A patch of protein surface built from prolines, small aliphatic side chains, asparagines and glutamates poses a mixed chemical problem. A binder has to cover the nonpolar groups while finding partners for the polar and charged ones beside them, which are costly to remove from water. Such a patch, made of loops and short stretches of strand on a sensor histidine kinase from Cyanophyceae, was the site for a nanobody (VHH) design.

The target sequence, which may be a single domain of the kinase: MLSLRNFSRLDQSEKKAVNIHEGIESTLLLLNHRLHPKIEIIKKYGNLPPVQCYPAQLNQVFMNILSNGIDALLELDNQNQKQILIKTEVTELETVIITFRDNGDGIDAEIQSKIFDPFFTTKPINKGTGLGLAISHQIIQKHQGNIQLKSEFGYGTEFALEIPIALAVNHKSDT

The starting nanobody: EVQLVESGGGVVQPGGSLRLSCVASRIIVSERAMAWYRQTPGNQRDWLATILDSGELMYADSVKGRFTVSRDNAKNTVYLQMNSLRPEDTALYYCRDMTEDYWGQGTLVTVSS

The two are predicted to dock like this:
Amino acid sequence: MLSLRNFSRLDQSEKKAVNIHEGIESTLLLLNHRLHPKIEIIKKYGNLPPVQCYPAQLNQVFMNILSNGIDALLELDNQNQKQILIKTEVTELETVIITFRDNGDGIDAEIQSKIFDPFFTTKPINKGTGLGLAISHQIIQKHQGNIQLKSEFGYGTEFALEIPIALAVNHKSDT
Amino acid sequence: EVQLVESGGGVVQPGGSLRLSCVASRIIVSERAMAWYRQTPGNQRDWLATILDSGELMYADSVKGRFTVSRDNAKNTVYLQMNSLRPEDTALYYCRDMTEDYWGQGTLVTVSS
Repeated sequence: MLSLRNFSRLDQSEKKAVNIHEGIESTLLLLNHRLHPKIEIIKKYGNLPPVQCYPAQLNQVFMNILSNGIDALLELDNQNQKQILIKTEVTELETVIITFRDNGDGIDAEIQSKIFDPFFTTKPINKGTGLGLAISHQIIQKHQGNIQLKSEFGYGTEFALEIPIALAVNHKSDT
Repeated sequence: EVQLVESGGGVVQPGGSLRLSCVASRIIVSERAMAWYRQTPGNQRDWLATILDSGELMYADSVKGRFTVSRDNAKNTVYLQMNSLRPEDTALYYCRDMTEDYWGQGTLVTVSS
């Protein structure tokens, strides 16, 4: 039932240059009750300059990805330490890479091609709408970036977001 | 047109201090994320410090504790106070408006005995 109207409201957020780590930390604070004490967060933050973005939209991406990782880890019945690694780095190309990796069971290769499709989900009815990763993909594209998945069954799942530090201006409007 | 004009560079001995200024026109620095970068020959520009529109300060690890960014809204100016300077701080220093991606022309800092 989450509708495309929620997408349009996210498009109204203000573009700003922000501290990406504050968005990640705010998201972790909202998720604390699902994390503590069962899931360890490992942070490997690089020295990032501010990033020009739509902060509410990027925070939604963080929420979607982290929630999926938490769901995957909480379904495990083993004694292994449940972990989510969060890494950030700046590249030589004036982009930032934000990486989220869980140590869960991973995603079957057949499903990996579908996880960004609207309404696709492996979750039970009433647990999700299947829109979270599709929304995340659209948001990252709006930021002129890309989102990559790396997962093997039994190994865990990694999402890597790469976005430029500064968004390119529409040159057609500048002529 | 937007202009960012850096000044205050010069020659200083190791352990010395300098204060760089970035005077802005056609933008209001208190409404922007304003940053300092530096560049040595043959290398890319390295981020050093930022003051966000909120007043939050961000620093690269290489300069934490030695450099301080600040602004004076009445003068529409951003400053970089550099203390405990080292020879490796020798570089061309740039001011950048991170919000709209404008750059200044740079001011040279040389640290040598």

All structures were computed, and every verdict on binding came from a prediction of the interface rather than a measurement. Residues are numbered sequentially along each chain, not by an antibody scheme. Each candidate was made from and compared with the best design so far, called the reference.

In the starting model, the binder's framework residue W47 lay across the target loop from N47 to P50. Binder T50, L52 and M58 in CDR2 and M98 in CDR3 all gathered around target P50. Binder R96 formed a salt bridge with target E94, and binder Q44 rested against target E92 and hydrogen-bonded to its backbone.

The first candidate combined A33W in CDR1 with M98K in CDR3, and it scored below the reference. Binder A33 had only grazed target A17, while M98 had lain against target P50. The variant could not be placed reliably, so its contacts were unknown. A bulky indole may have crowded the interface, or a charged lysine may have been a poor neighbour for proline, but the two effects could not be separated.

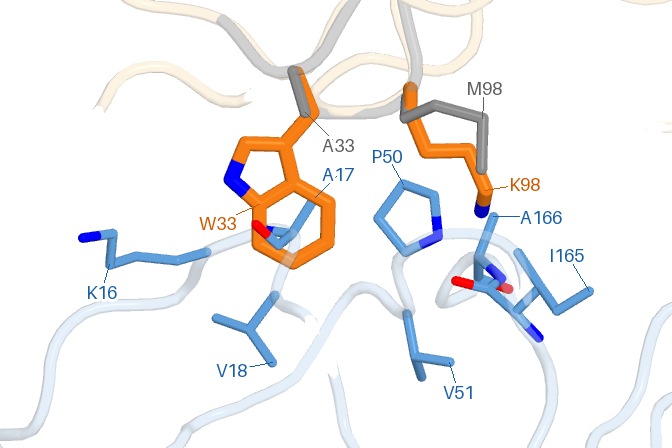
A33W and M98K laid onto the earlier pose near target A17, P50, I165 and A166, with old side chains in gray, new ones in orange and target residues in blue. Only one of the repeated predictions is pictured each time, with dashes for its possible hydrogen bonds; the text counts only contacts that most of the models share.

A33D together with R96K in CDR3 scored above the reference. Binder D33 brushed target A17 as lightly as alanine had, and K96 kept the salt bridge to target E94. The difference lay in the pose, which shifted. Target N47 gained hydrogen bonds from binder D46 and the backbone of binder W47, in place of its packing against that tryptophan. Binder Q44 lost its hydrogen bond to target E92, L52 left target P50, and binder D101 came close to the like-charged target E94. Better pairing of the target asparagine plausibly outweighed these costs, although neither replacement could be credited alone. Both were carried forward, and in the new reference binder L52 rested on target A17 and binder M98 on target P49.

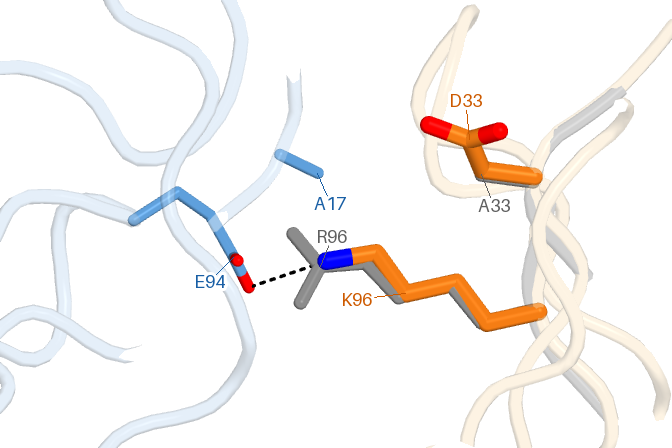
A33D and R96K with target A17 and E94, the old binder laid onto the new pose.

The single replacement L52Q in CDR2 was expected to hurt. Leucine had made nonpolar contact with target A17, whereas glutamine hydrogen-bonded to the backbone of that residue. An amide must shed water to form such a bond, and the exchange probably did not repay the loss of hydrophobic packing.

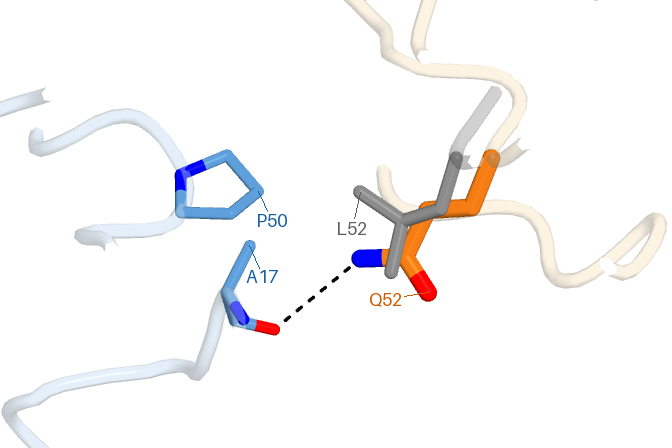
L52Q beside target A17 and P50.

Pairing L52N with E100M in CDR3 gave a candidate that scored far below the reference. Binder L52 had sat against target A17, and E100 had just reached target H171. Neither new side chain held a consistent contact. The loss of leucine packing agreed with the glutamine result, but the methionine may have contributed to the larger drop.

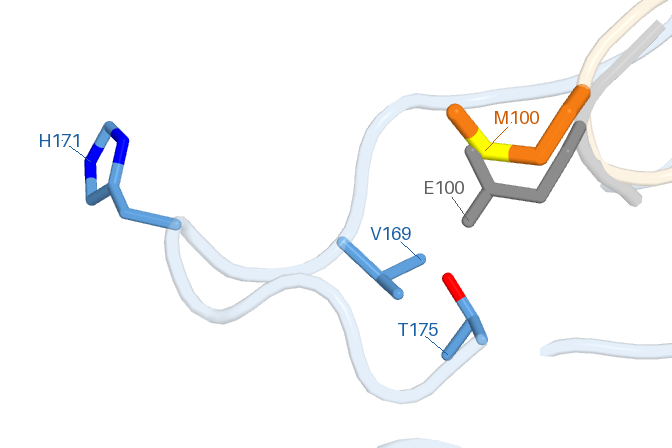
E100M with target V169, H171 and T175.

L52G with E100S was expected to hurt badly. No dependable pose emerged to show what became of the contacts with target A17 and H171. Glycine removed the side chain that had covered A17 and may also have loosened CDR2, while serine removed a negative charge from CDR3. Either could have mattered.

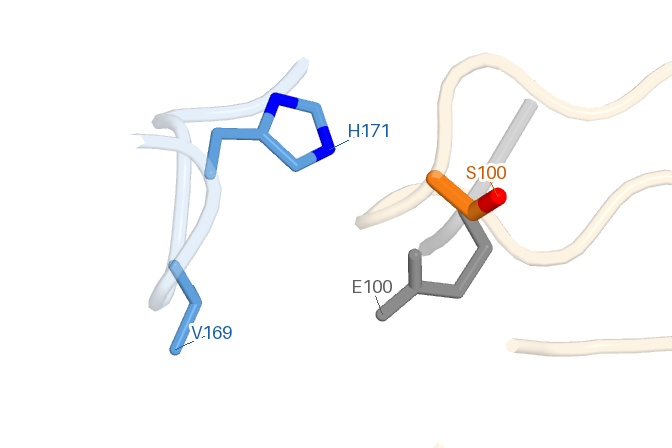
E100S near target V169 and H171.

A candidate carrying the adjacent CDR3 replacements M98F and T99V scored far below the reference. Binder M98 had packed against target P49, and T99 had skimmed target A166. The new complex was too uncertain to interpret. One possibility was that a rigid aromatic ring could not fit where flexible methionine had, though a cost from valine was not excluded.

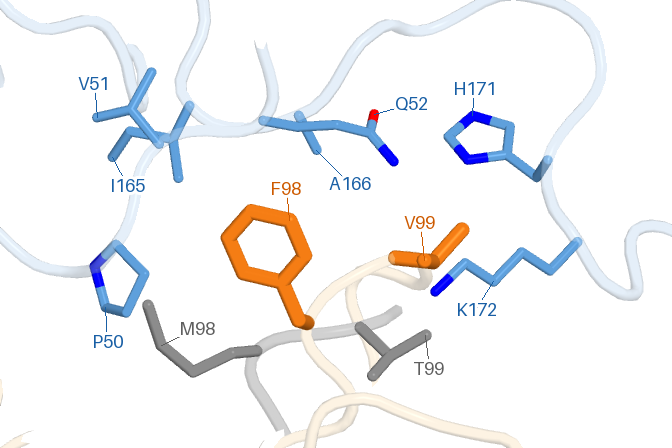
M98F and T99V among target P50, V51, Q52, I165 and A166.

On its own, E100Y was expected to hurt substantially. The glutamate had made only glancing contact with target H171, and the tyrosine variant had no trustworthy pose, so the contacts did not explain the size of the effect. The result did show that position 100 was sensitive, which cautioned against blaming position 52 alone in the candidates that changed both.

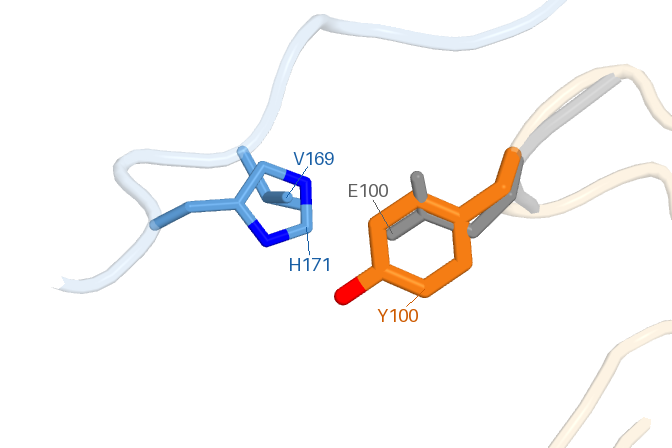
E100Y laid onto the earlier pose, with target V169 and H171.

Combining L52D with M98V put the design below the reference. Aspartate made no lasting contact where leucine had met target A17. Valine gave up methionine's packing on target P49 and only brushed target I165 and A166, and binder Q44 also came away from target E92. The combined loss of packing was a likely cause, with no way to divide it between the replacements.

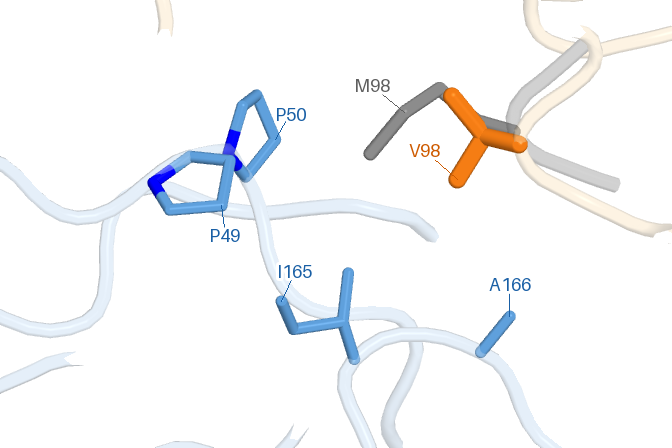
M98V with target P49, P50, I165 and A166.

L52T and T99V, made together, scored below the reference. Threonine at binder position 52 scarcely reached target A17, and valine at 99 touched target A166 as faintly as its predecessor. The visible change was thus thinner coverage of A17 by a shorter, more polar residue, although the lost hydroxyl at 99 might also have counted.

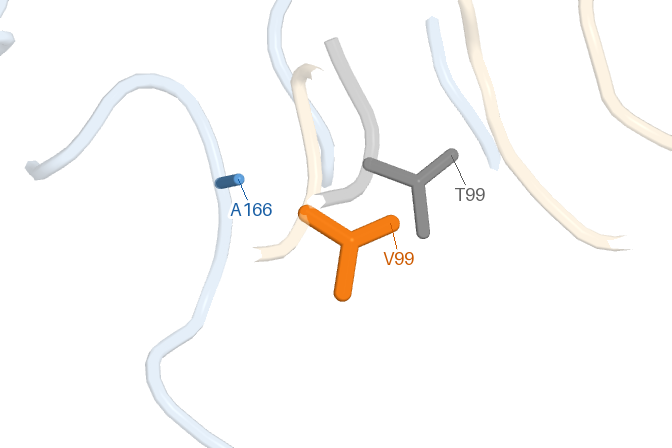
T99V beside target A166.

The conservative CDR2 replacement T50S was expected to hurt. Serine still lay against target P50, as threonine had, and binder L52 and M98 gained contact with that proline. These contacts offered no clear reason for the decline. Threonine's methyl group may have provided a closer fit or steadied the local backbone.

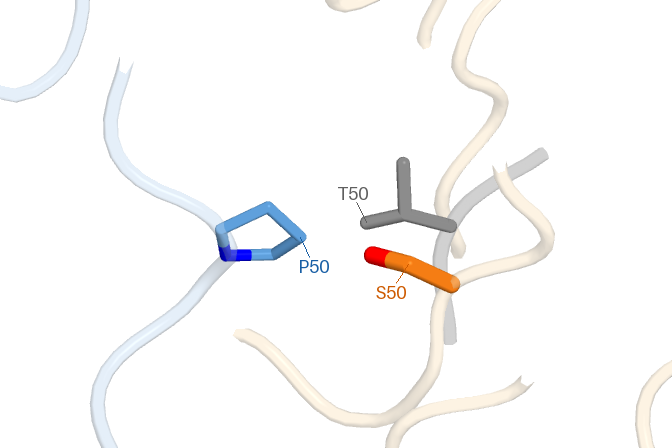
Binder T50S against target P50.

With M58W in CDR2, the candidate scored below the reference. Methionine had packed against target V18 and P50, and tryptophan kept both while extending to target N19. Broader contact therefore did not improve the prediction, perhaps because the rigid ring fitted less well or shielded the asparagine without giving it a hydrogen bond.

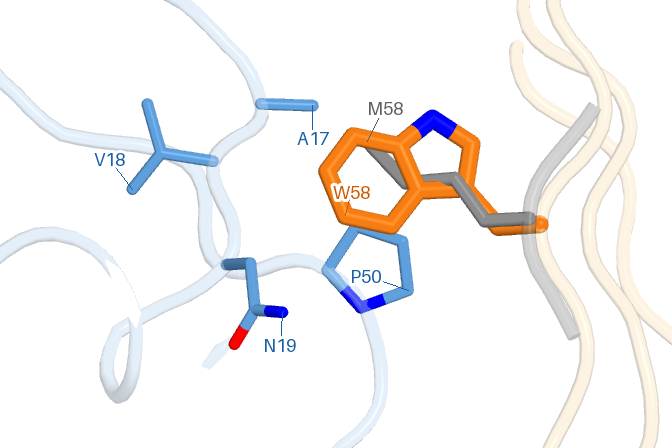
M58W with target A17, V18, N19 and P50.

T50L scored far below the reference. Threonine had sat directly against target P50, and with leucine the binder could not be positioned with confidence. Taken with the serine result, this suggested a closely fitted space in which a smaller residue was costly and a larger one much more so.

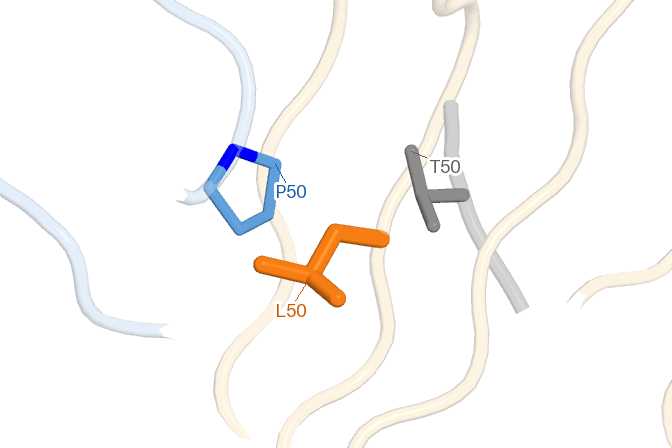
Binder T50L next to target P50.

D101G in CDR3 was expected to help. Since the shift in pose, binder D101 had been close to target E94, the same glutamate that paired with binder K96. Glycine made no persistent target contact, so the gain most likely came from removing repulsion beside the salt bridge, though added backbone freedom may have played a part. The replacement joined A33D and R96K in the reference.

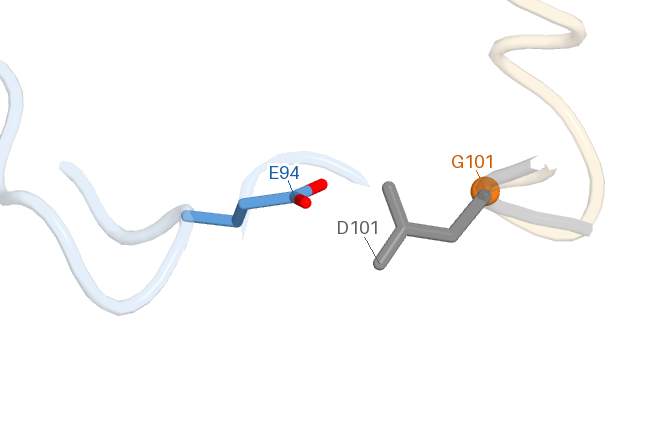
D101G near target E94.

Against this new reference, D33Q with M58L was expected to hurt. Glutamine retained the faint contact with target A17 and added an equally faint one with target Q52, while leucine packed against target P50 as methionine had. Such similar contacts left the result unexplained. The lost charge at binder position 33 and the branched shape at 58 were both possible causes.

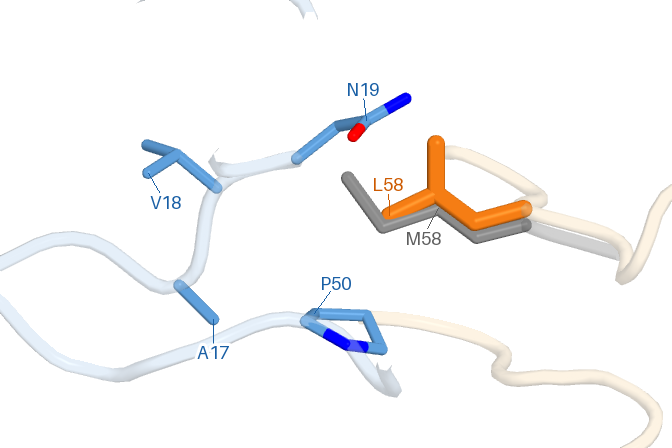
M58L with target A17, V18, N19 and P50.

L52Y combined with T99V scored far below the reference. In this reference, binder L52 touched target A17 only lightly, and tyrosine packed against both A17 and P50. Valine lost threonine's marginal contact with target A166. The ring may have crowded the other binder residues around the proline, but T99V appeared only in candidates that scored lower and was never tested alone, so the cause remained open.

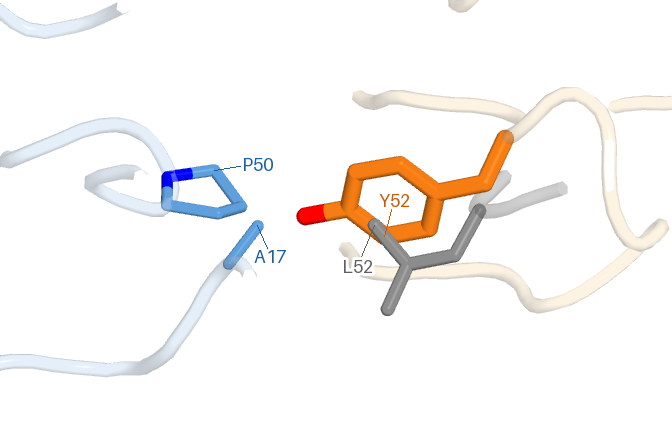
L52Y beside target A17 and P50.

The best design overall carried A33D, R96K and D101G. It scored far above the starting nanobody, and its interface was predicted with moderate confidence.

Its sequence: EVQLVESGGGVVQPGGSLRLSCVASRIIVSERDMAWYRQTPGNQRDWLATILDSGELMYADSVKGRFTVSRDNAKNTVYLQMNSLRPEDTALYYCKDMTEGYWGQGTLVTVSS

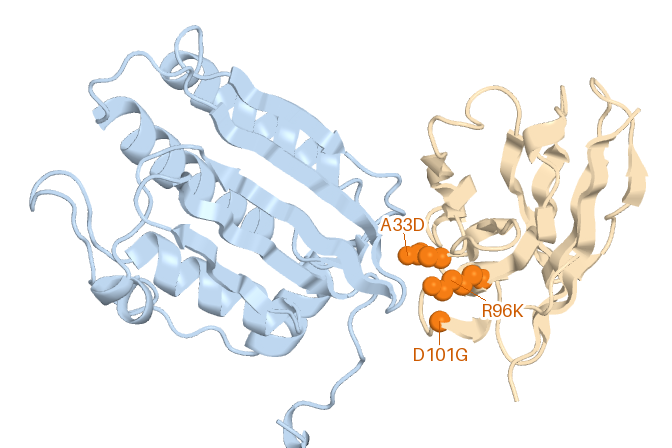
The whole final complex, with the target in pale blue, the binder in pale orange and the side chains that differ from the start as orange spheres.

The predictions favored a binder that covered the target's L48, P49 and P50 with closely fitted, largely nonpolar side chains. Binder W47 spanned all three, T50 and M58 met target P50, and M98 met target P49. Threonine was preferred at 50 over both serine and leucine. Methionine was preferred to tryptophan at 58, and no paired replacement involving either methionine improved on it. Leucine at 52, near target A17, fared better than every alternative tried, although only glutamine was tested alone.

Around this nonpolar centre, the models favored complementary polar partners. Binder D46 and the W47 backbone hydrogen-bonded to target N47, and binder Q44 lay against target E92. Target E94 took a salt bridge from binder K96 and a hydrogen bond from binder W103. The framework residues were never varied, so their roles rested on the modelled contacts alone, and aspartate at 33 was supported only in combination with K96. On this evidence, the predictions favored keeping a positive charge at 96, no acidic side chain at 101, and glutamate at 100 despite its slight contact. They disfavored added bulk around the target prolines and the exchange of existing hydrophobic packing for polar contacts.